Engineer: The target is holo-[acyl-carrier-protein] synthase from Anaerolineae, possibly a single domain of it: MVLGVGIDIVEIKEIADSIQNEAFLRRVFTHAELKAVERYRNKAEHLAGKFAAKEAFMKAIGAGIQQEVWFTQIEVLSDESGKPHIHASGEAEKRMKETNAAQIHVSISHAGDVAVAVVILDR

The starting binder is a nanobody, numbered sequentially along its chain: QVKLQESGGGLVQPGESLTLSCAVSVRRLSLMDLGWYRQAPGKQREMVASIPLMTENNYLDSVKGRFTVSRDNTKNTVKLQMNSLKPEDTAIYYCNAIRFSGGDTVSYWGQGTQVTVSS

Modelled complex:
């Protein structure tokens, strides 16, 4: 049973500009996320995808008002096949459980100058 | 270009409450640090409350437990709930937004709204 859906579209250039600031980078992305993109030439594209996934997750749990859900509590990493997964912690995890969701599905795509992510919360 | 507009200031009695609101003209508020500052006559501007980039809020020690800052990224608004107001809270309150750009920051300020707590 689908319990929540979120979608977000972000301009890669906006993320590319913001990640040049170290404080932004460390407040938005976990160490593991930053480590995972080190191998890519186009780090901004991959980080924009992760950012879009975090925003989509927040929309899926209905976080329209800030309630101590931090970007680093929504960790987006890929498995060996390149499939993205979200691991929620802290307040993000608590809010997800309040929706009665047990599983998080995420898909990330890039086209031209944008990254898009969809998140589905499932029983 | 980011424009900020505060509202909700006024004259109140000690112990009363006010809600300040700030409208922020941006495409995506969640990419910005936000905050409230105040400046009393003859004093330097000081941070009252901050909402760094969807992370832990910070408060000036003298307002902790009385003031609460919040943001609404869908309405592009920032609010400051001020409870148990004291005469020493009298000041011009400014909304602040910080955009991260090119390895630097750009800071934007509102015009300010006066809060007066009668003594």

What does the site look like?

Analyst: It is largely helical, with an acidic patch at target D8, E11 and E55, hydrophobic residues such as F24, F51 and F71, and a polar stretch from D17 to N21. Both chains have an R27. Every structure and effect here is a computed prediction, not a measurement.

Engineer: The first candidate is M54→I + E56→L + F100→L. In CDR2, M54 rests against target M58 and F71, and E56 against W70; CDR3's F100 meets N21 and F24. Is this likely to strengthen binding?

Analyst: No, it probably weakens it. No reliable pose emerges, so the new contacts are unknown and no single mutation can be blamed.

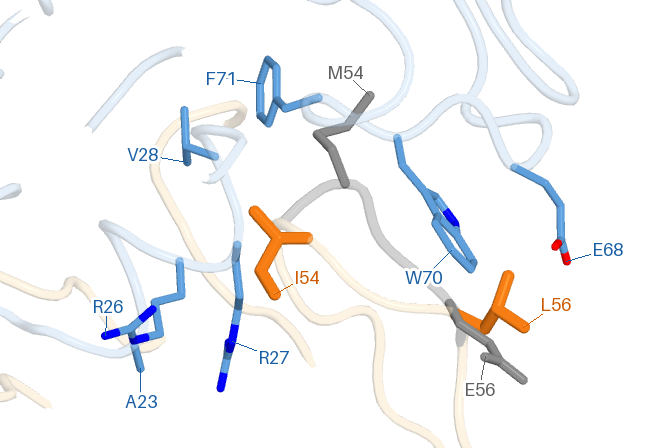
M54→I and E56→L laid onto the parent's pose near target W70 and F71, with old side chains gray, new ones orange and target residues blue. In every panel, a dashed line is a polar contact in that particular model; the text goes by what most predictions agree on, which may be fewer bonds.

Engineer: What would you expect from T55→N + F100→I? T55, in CDR2, only grazes target R27 and W70, while F100 lies against N21 and F24.

Analyst: Probably weaker binding. N55 finds no stable partner, and I100 keeps N21 but loses F24. Isoleucine may cover that surface less well than a ring, though both mutations could contribute.

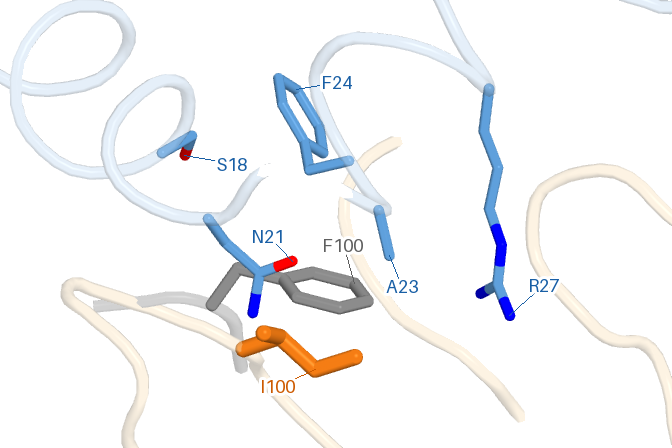
F100→I beside target N21, F24 and R27.

Engineer: Is D33→Y + M54→W + E56→F harmful or helpful? CDR1's D33 forms a salt bridge with target R27, M54 touches M58 and F71, and E56 touches W70.

Analyst: Very harmful, apparently, and the binder cannot be placed with confidence. Losing a charge pair while adding bulky rings may be too much.

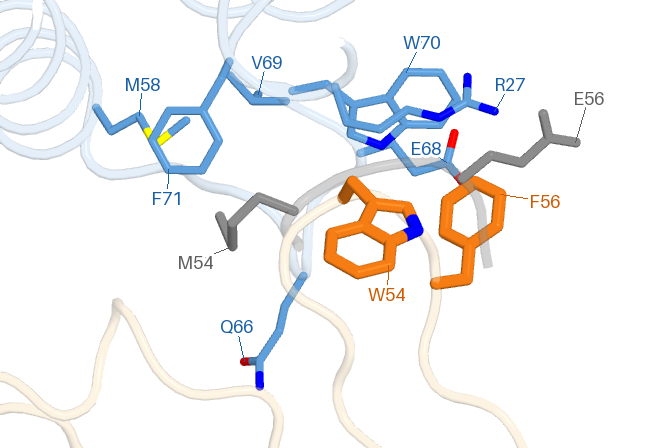
M54→W and E56→F near target M58, W70 and F71.

Engineer: In CDR1, binder R27 pairs with target E11, and D33 with target R27. R28 pairs with D8 and E55, hydrogen-bonds to the I9 backbone and contacts V10 and F51. Where does R27→Q + R28→M + D33→T stand?

Analyst: Far behind the parent sequence in predicted binding, with no dependable pose. Neutral side chains cannot make those salt bridges, a plausible cause.

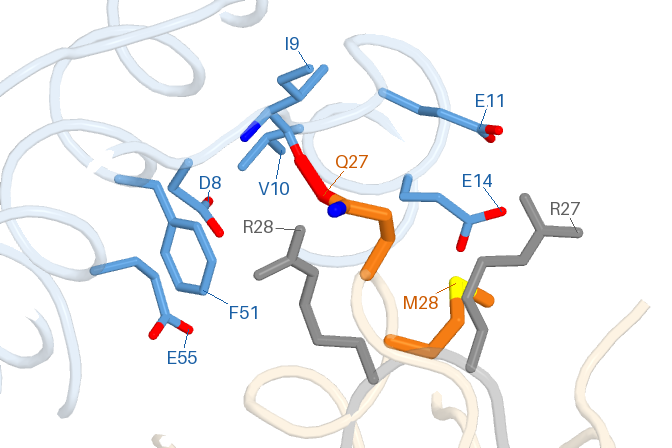
R28→M and R27→Q near target D8, E11 and E55.

Engineer: S101, in CDR3, hydrogen-bonds to target D17. Is S101→K likely to strengthen binding?

Analyst: No, it is probably neutral. Lysine only brushes D17, so opposite charges nearby do not guarantee a salt bridge.

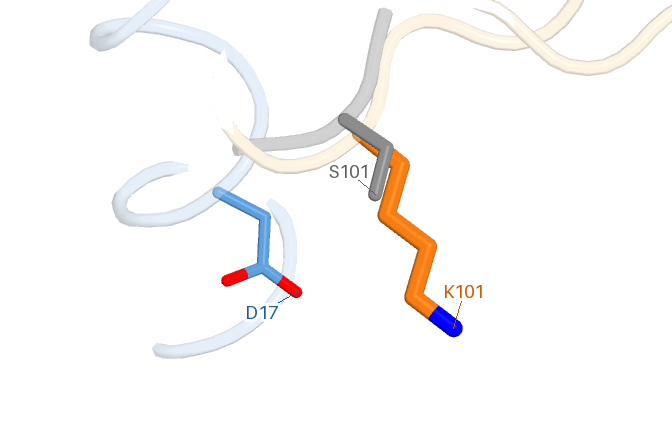
S101→K beside target D17.

Engineer: And what would you expect of S101→T, which keeps a hydroxyl at that D17 contact?

Analyst: Probably no change. Threonine also makes only marginal contact, suggesting that serine's hydrogen bond contributes little.

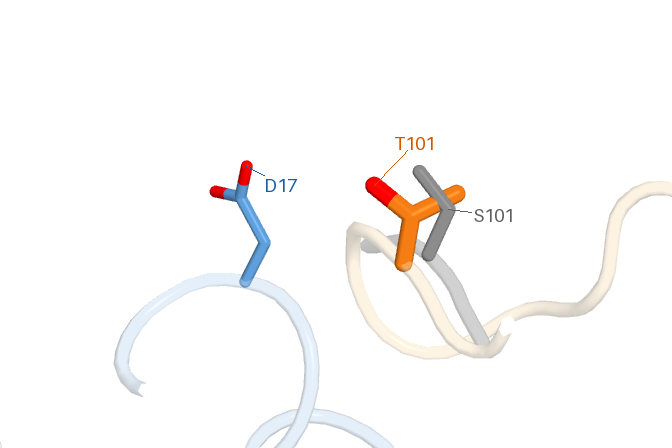
S101→T beside target D17.

Engineer: Does R28→K + F100→E help or harm? R28 bridges target D8 and E55, and F100 covers N21 and F24.

Analyst: It apparently does great harm, leaving no trustworthy pose. Lysine keeps the charge but lacks arginine's broad hydrogen-bonding head, and glutamate puts a charge by hydrophobic F24. Either could be responsible.

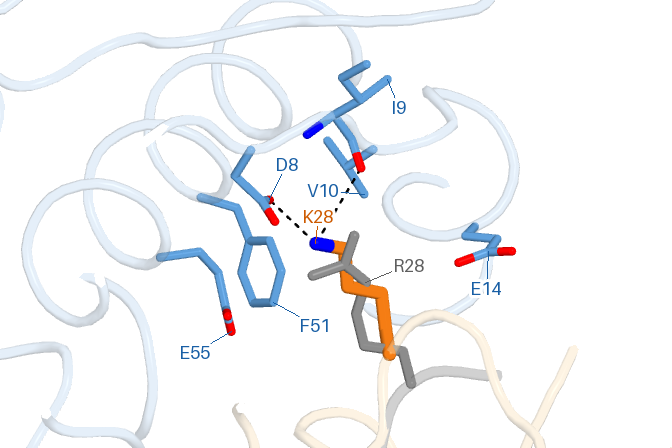
R28→K near target D8, I9 and E55.

Engineer: R28→S + F100→L + G103→S changes those same contacts, plus a CDR3 glycine that skims target Q20 and N21. How does it compare with the parent sequence?

Analyst: It is predicted to fall far behind, and its placement is uncertain. Serine is probably too short to span the acidic patch, but its effect is not isolated.

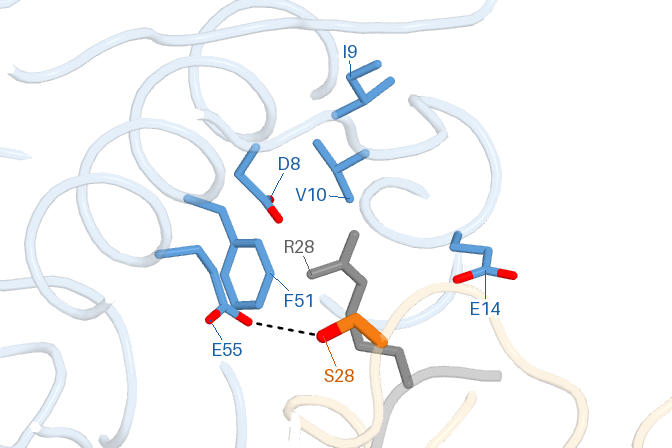
R28→S near target D8, F51 and E55.

Engineer: Is F100→Y alone, at the contact with target N21 and F24, likely to strengthen binding?

Analyst: Yes, likely. Y100 retains both, adds S18 and hydrogen-bonds to target R27. Elsewhere, binder P52 settles against that arginine, and M54 gains a backbone hydrogen bond with F71. Tyrosine seems to preserve the ring's fit while offering a hydroxyl to a polar neighbor. This becomes the parent sequence.

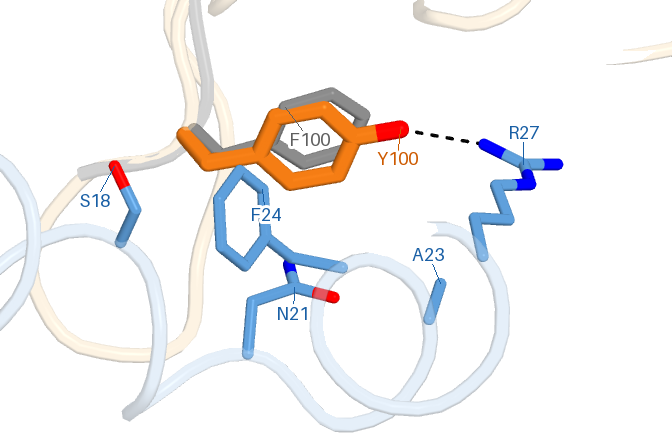
F100→Y among target S18, N21, F24 and R27.

Engineer: What should S101→T + G102→R do? Both CDR3 residues hydrogen-bond to target D17, G102 through its backbone.

Analyst: Probably strengthen binding. R102 keeps a backbone bond to D17 and lies along Q20, hydrogen-bonding to it, while T101's backbone bonds to N21. Binder R28 also gains a salt bridge with E14. S101→T was neutral on the earlier parent, which points toward R102, although the two may cooperate. Both carry forward.

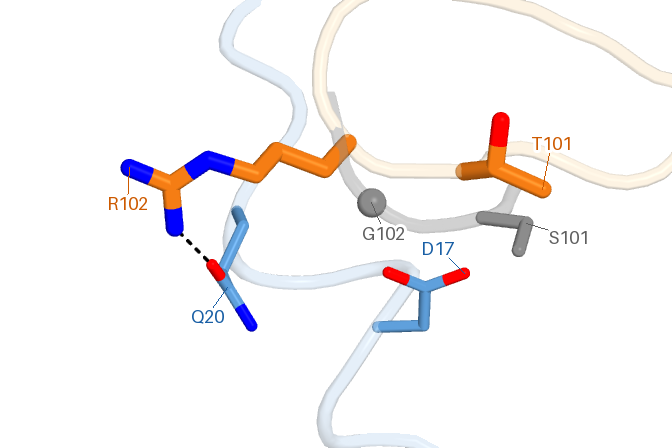
G102→R and S101→T beside target D17 and Q20.

Engineer: Is T55→S + R102→E + D104→G harmful or helpful? T55 now leans on target R27, R102 engages D17 and Q20, and CDR3's D104 bonds to N21 through its backbone.

Analyst: Neither, apparently. S55 just grazes W70, and G104 keeps the N21 bond. E102 retains backbone bonding to D17 and contact with Q20, despite a like charge near D17. Position 102 may therefore depend more on backbone and length than on charge. The parent sequence stays.

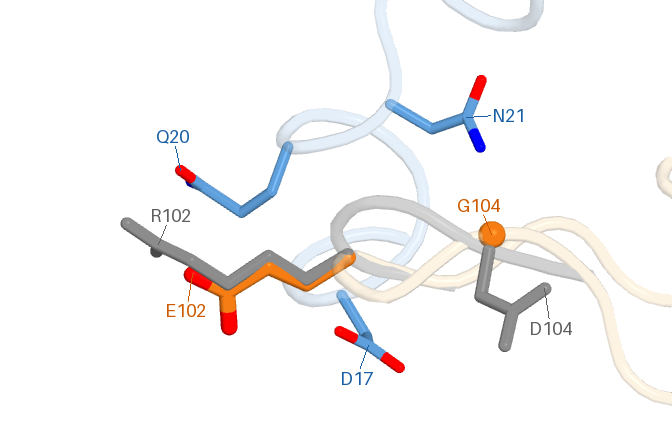
R102→E and D104→G near target D17, Q20 and N21.

Engineer: In CDR2, I51 has no stable target contact and N57 only brushes Q67; D104 has its backbone bond to N21. Where does I51→M + N57→Q + D104→F stand?

Analyst: Level with the parent sequence, by prediction. All three behave as before, presumably because these side chains contribute little to the interface.

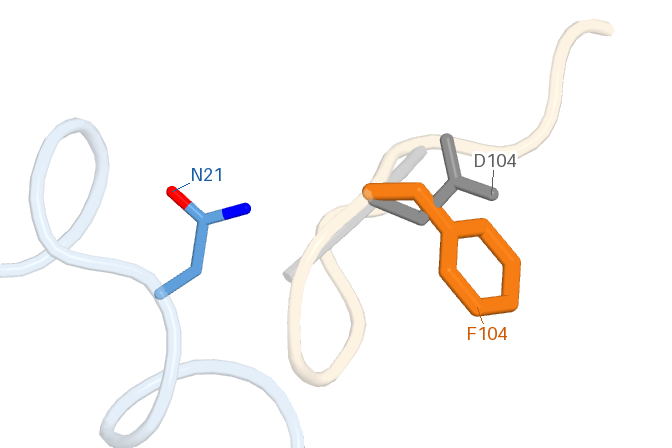
D104→F beside target N21.

Engineer: Y100 contacts target S18, N21, A23 and F24, and hydrogen-bonds to S18 and R27. Is Y100→R likely to strengthen binding?

Analyst: No, it probably weakens it greatly. R100 packs only against N21 and brings positive charge close to target R27, while M54 loses its backbone bond with F71. Lost aromatic packing and repulsion are the likely causes.

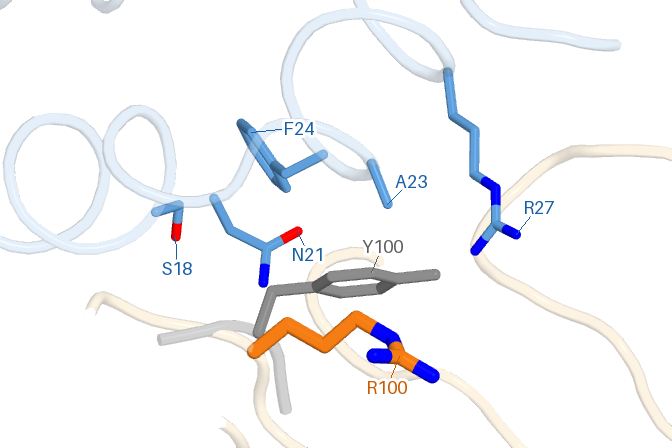
Y100→R near target N21, F24 and R27.

Engineer: What would you expect from M54→P + T55→S + Y100→F? M54 touches target F71 and bonds to its backbone, T55 rests on target R27, and Y100 hydrogen-bonds to that arginine.

Analyst: Probably weaker binding. P54 contacts W70 and F71 without the backbone bond, S55 hardly reaches W70, and F100 touches target R27 without hydrogen-bonding. Proline lacks a backbone NH and phenylalanine a hydroxyl, so both may contribute.

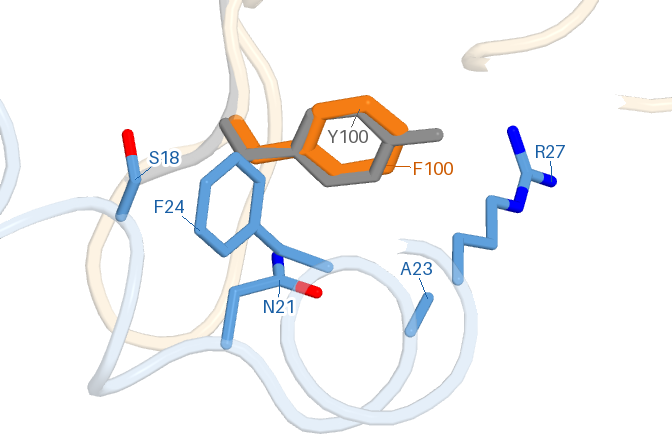
Y100→F near target S18, F24 and R27.

Engineer: Does M54→R alone, at that same F71 contact, harm or help?

Analyst: It appears to harm. R54 moves to W70 and gives up F71, while neighboring T55 and E56 lose their packing. This hydrophobic spot seems better suited to flexible, uncharged methionine.

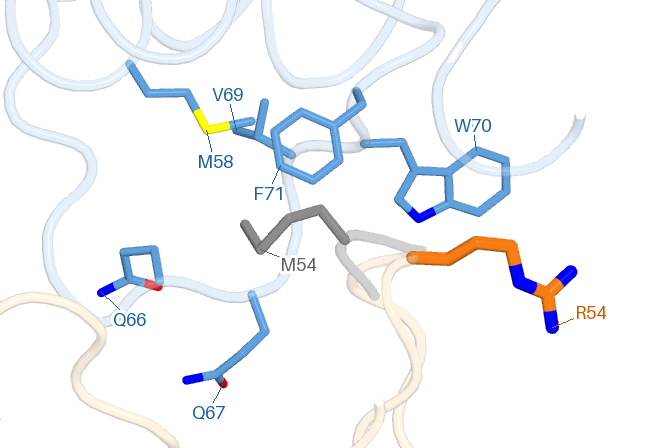
M54→R near target M58, W70 and F71.

Engineer: CDR2's P52 now only grazes target R27, T55 rests on it, and D104's backbone bonds to N21. Where does P52→I + T55→S + D104→G stand?

Analyst: Ahead of the parent sequence in predicted binding. I52 packs against target R27, S55 hydrogen-bonds to it and to W70, and G104 keeps its bond. The arginine's salt bridge passes from binder D33 to E56, and its bond to Y100 goes. The other two mutations appeared in a neutral candidate, so I52 may drive this rearrangement, but it is never tested alone. All three carry forward.

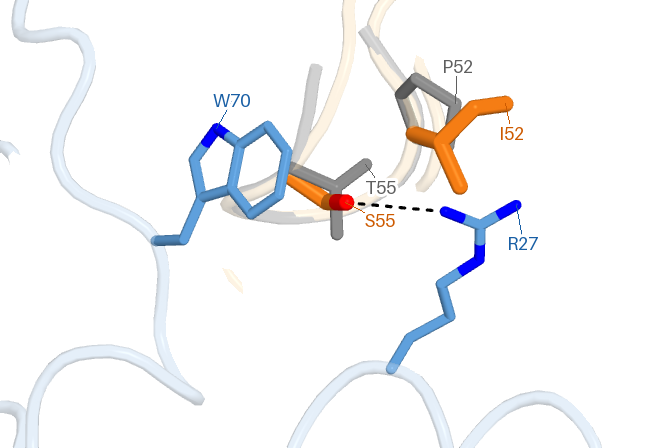
T55→S and P52→I beside target R27 and W70.

Engineer: S55 bonds to target R27 and W70, N57 has no lasting contact, and G104 bonds to N21. Is S55→R + N57→K + G104→S likely to strengthen binding?

Analyst: No, it is probably neutral. K57 gains a salt bridge with E68, and S104 keeps the backbone bond. R55 packs against target R27 and W70 but puts like charges together, and E56's salt bridge disappears as Y100's hydrogen bond returns. Gains and losses may cancel, and the parent sequence stays.

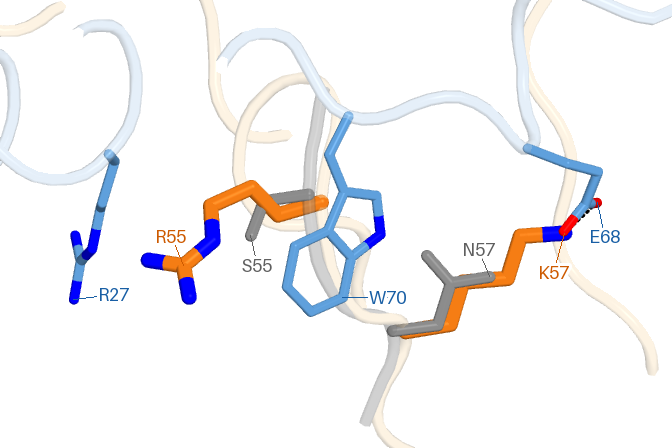
S55→R and N57→K near target R27, E68 and W70.

Engineer: Which design is best overall?

Analyst: The one carrying P52→I + T55→S + F100→Y + S101→T + G102→R + D104→G. It has a confidently modelled interface and is predicted to bind far better than the start: QVKLQESGGGLVQPGESLTLSCAVSVRRLSLMDLGWYRQAPGKQREMVASIILMSENNYLDSVKGRFTVSRDNTKNTVKLQMNSLKPEDTAIYYCNAIRYTRGGTVSYWGQGTQVTVSS

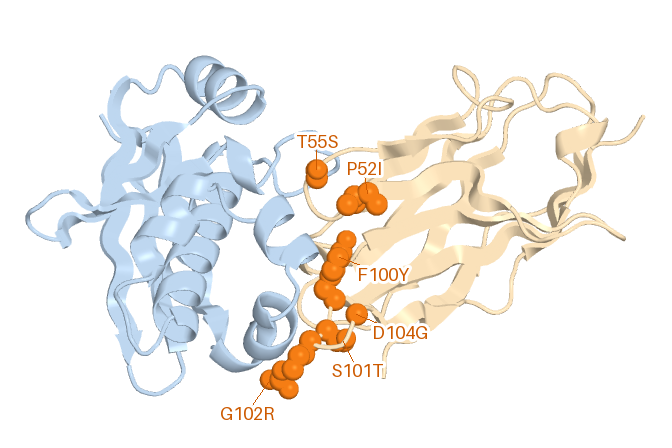
The final complex, with the target pale blue, the binder pale orange and side chains that differ from the start as orange spheres.

Engineer: So what does this target want from a binder?

Analyst: The predictions favor CDR1 arginines at 27 and 28 facing the acidic patch, although neither is mutated alone, with L31 against target F24 and F51. They favor tyrosine at 100 over S18, N21 and F24, and methionine at 54 against M58 and F71. Around target R27, they favor nonpolar I52 together with a small hydroxyl at 55 and an acid at 56.

CDR3 holds D17 and N21 largely through its backbone, so 101 and 104 tolerate varied side chains, while a long one at 102 can reach Q20. The predictions argue against arginine at 54 or 100 and, less directly, against replacing R28 or giving up the ring at 100.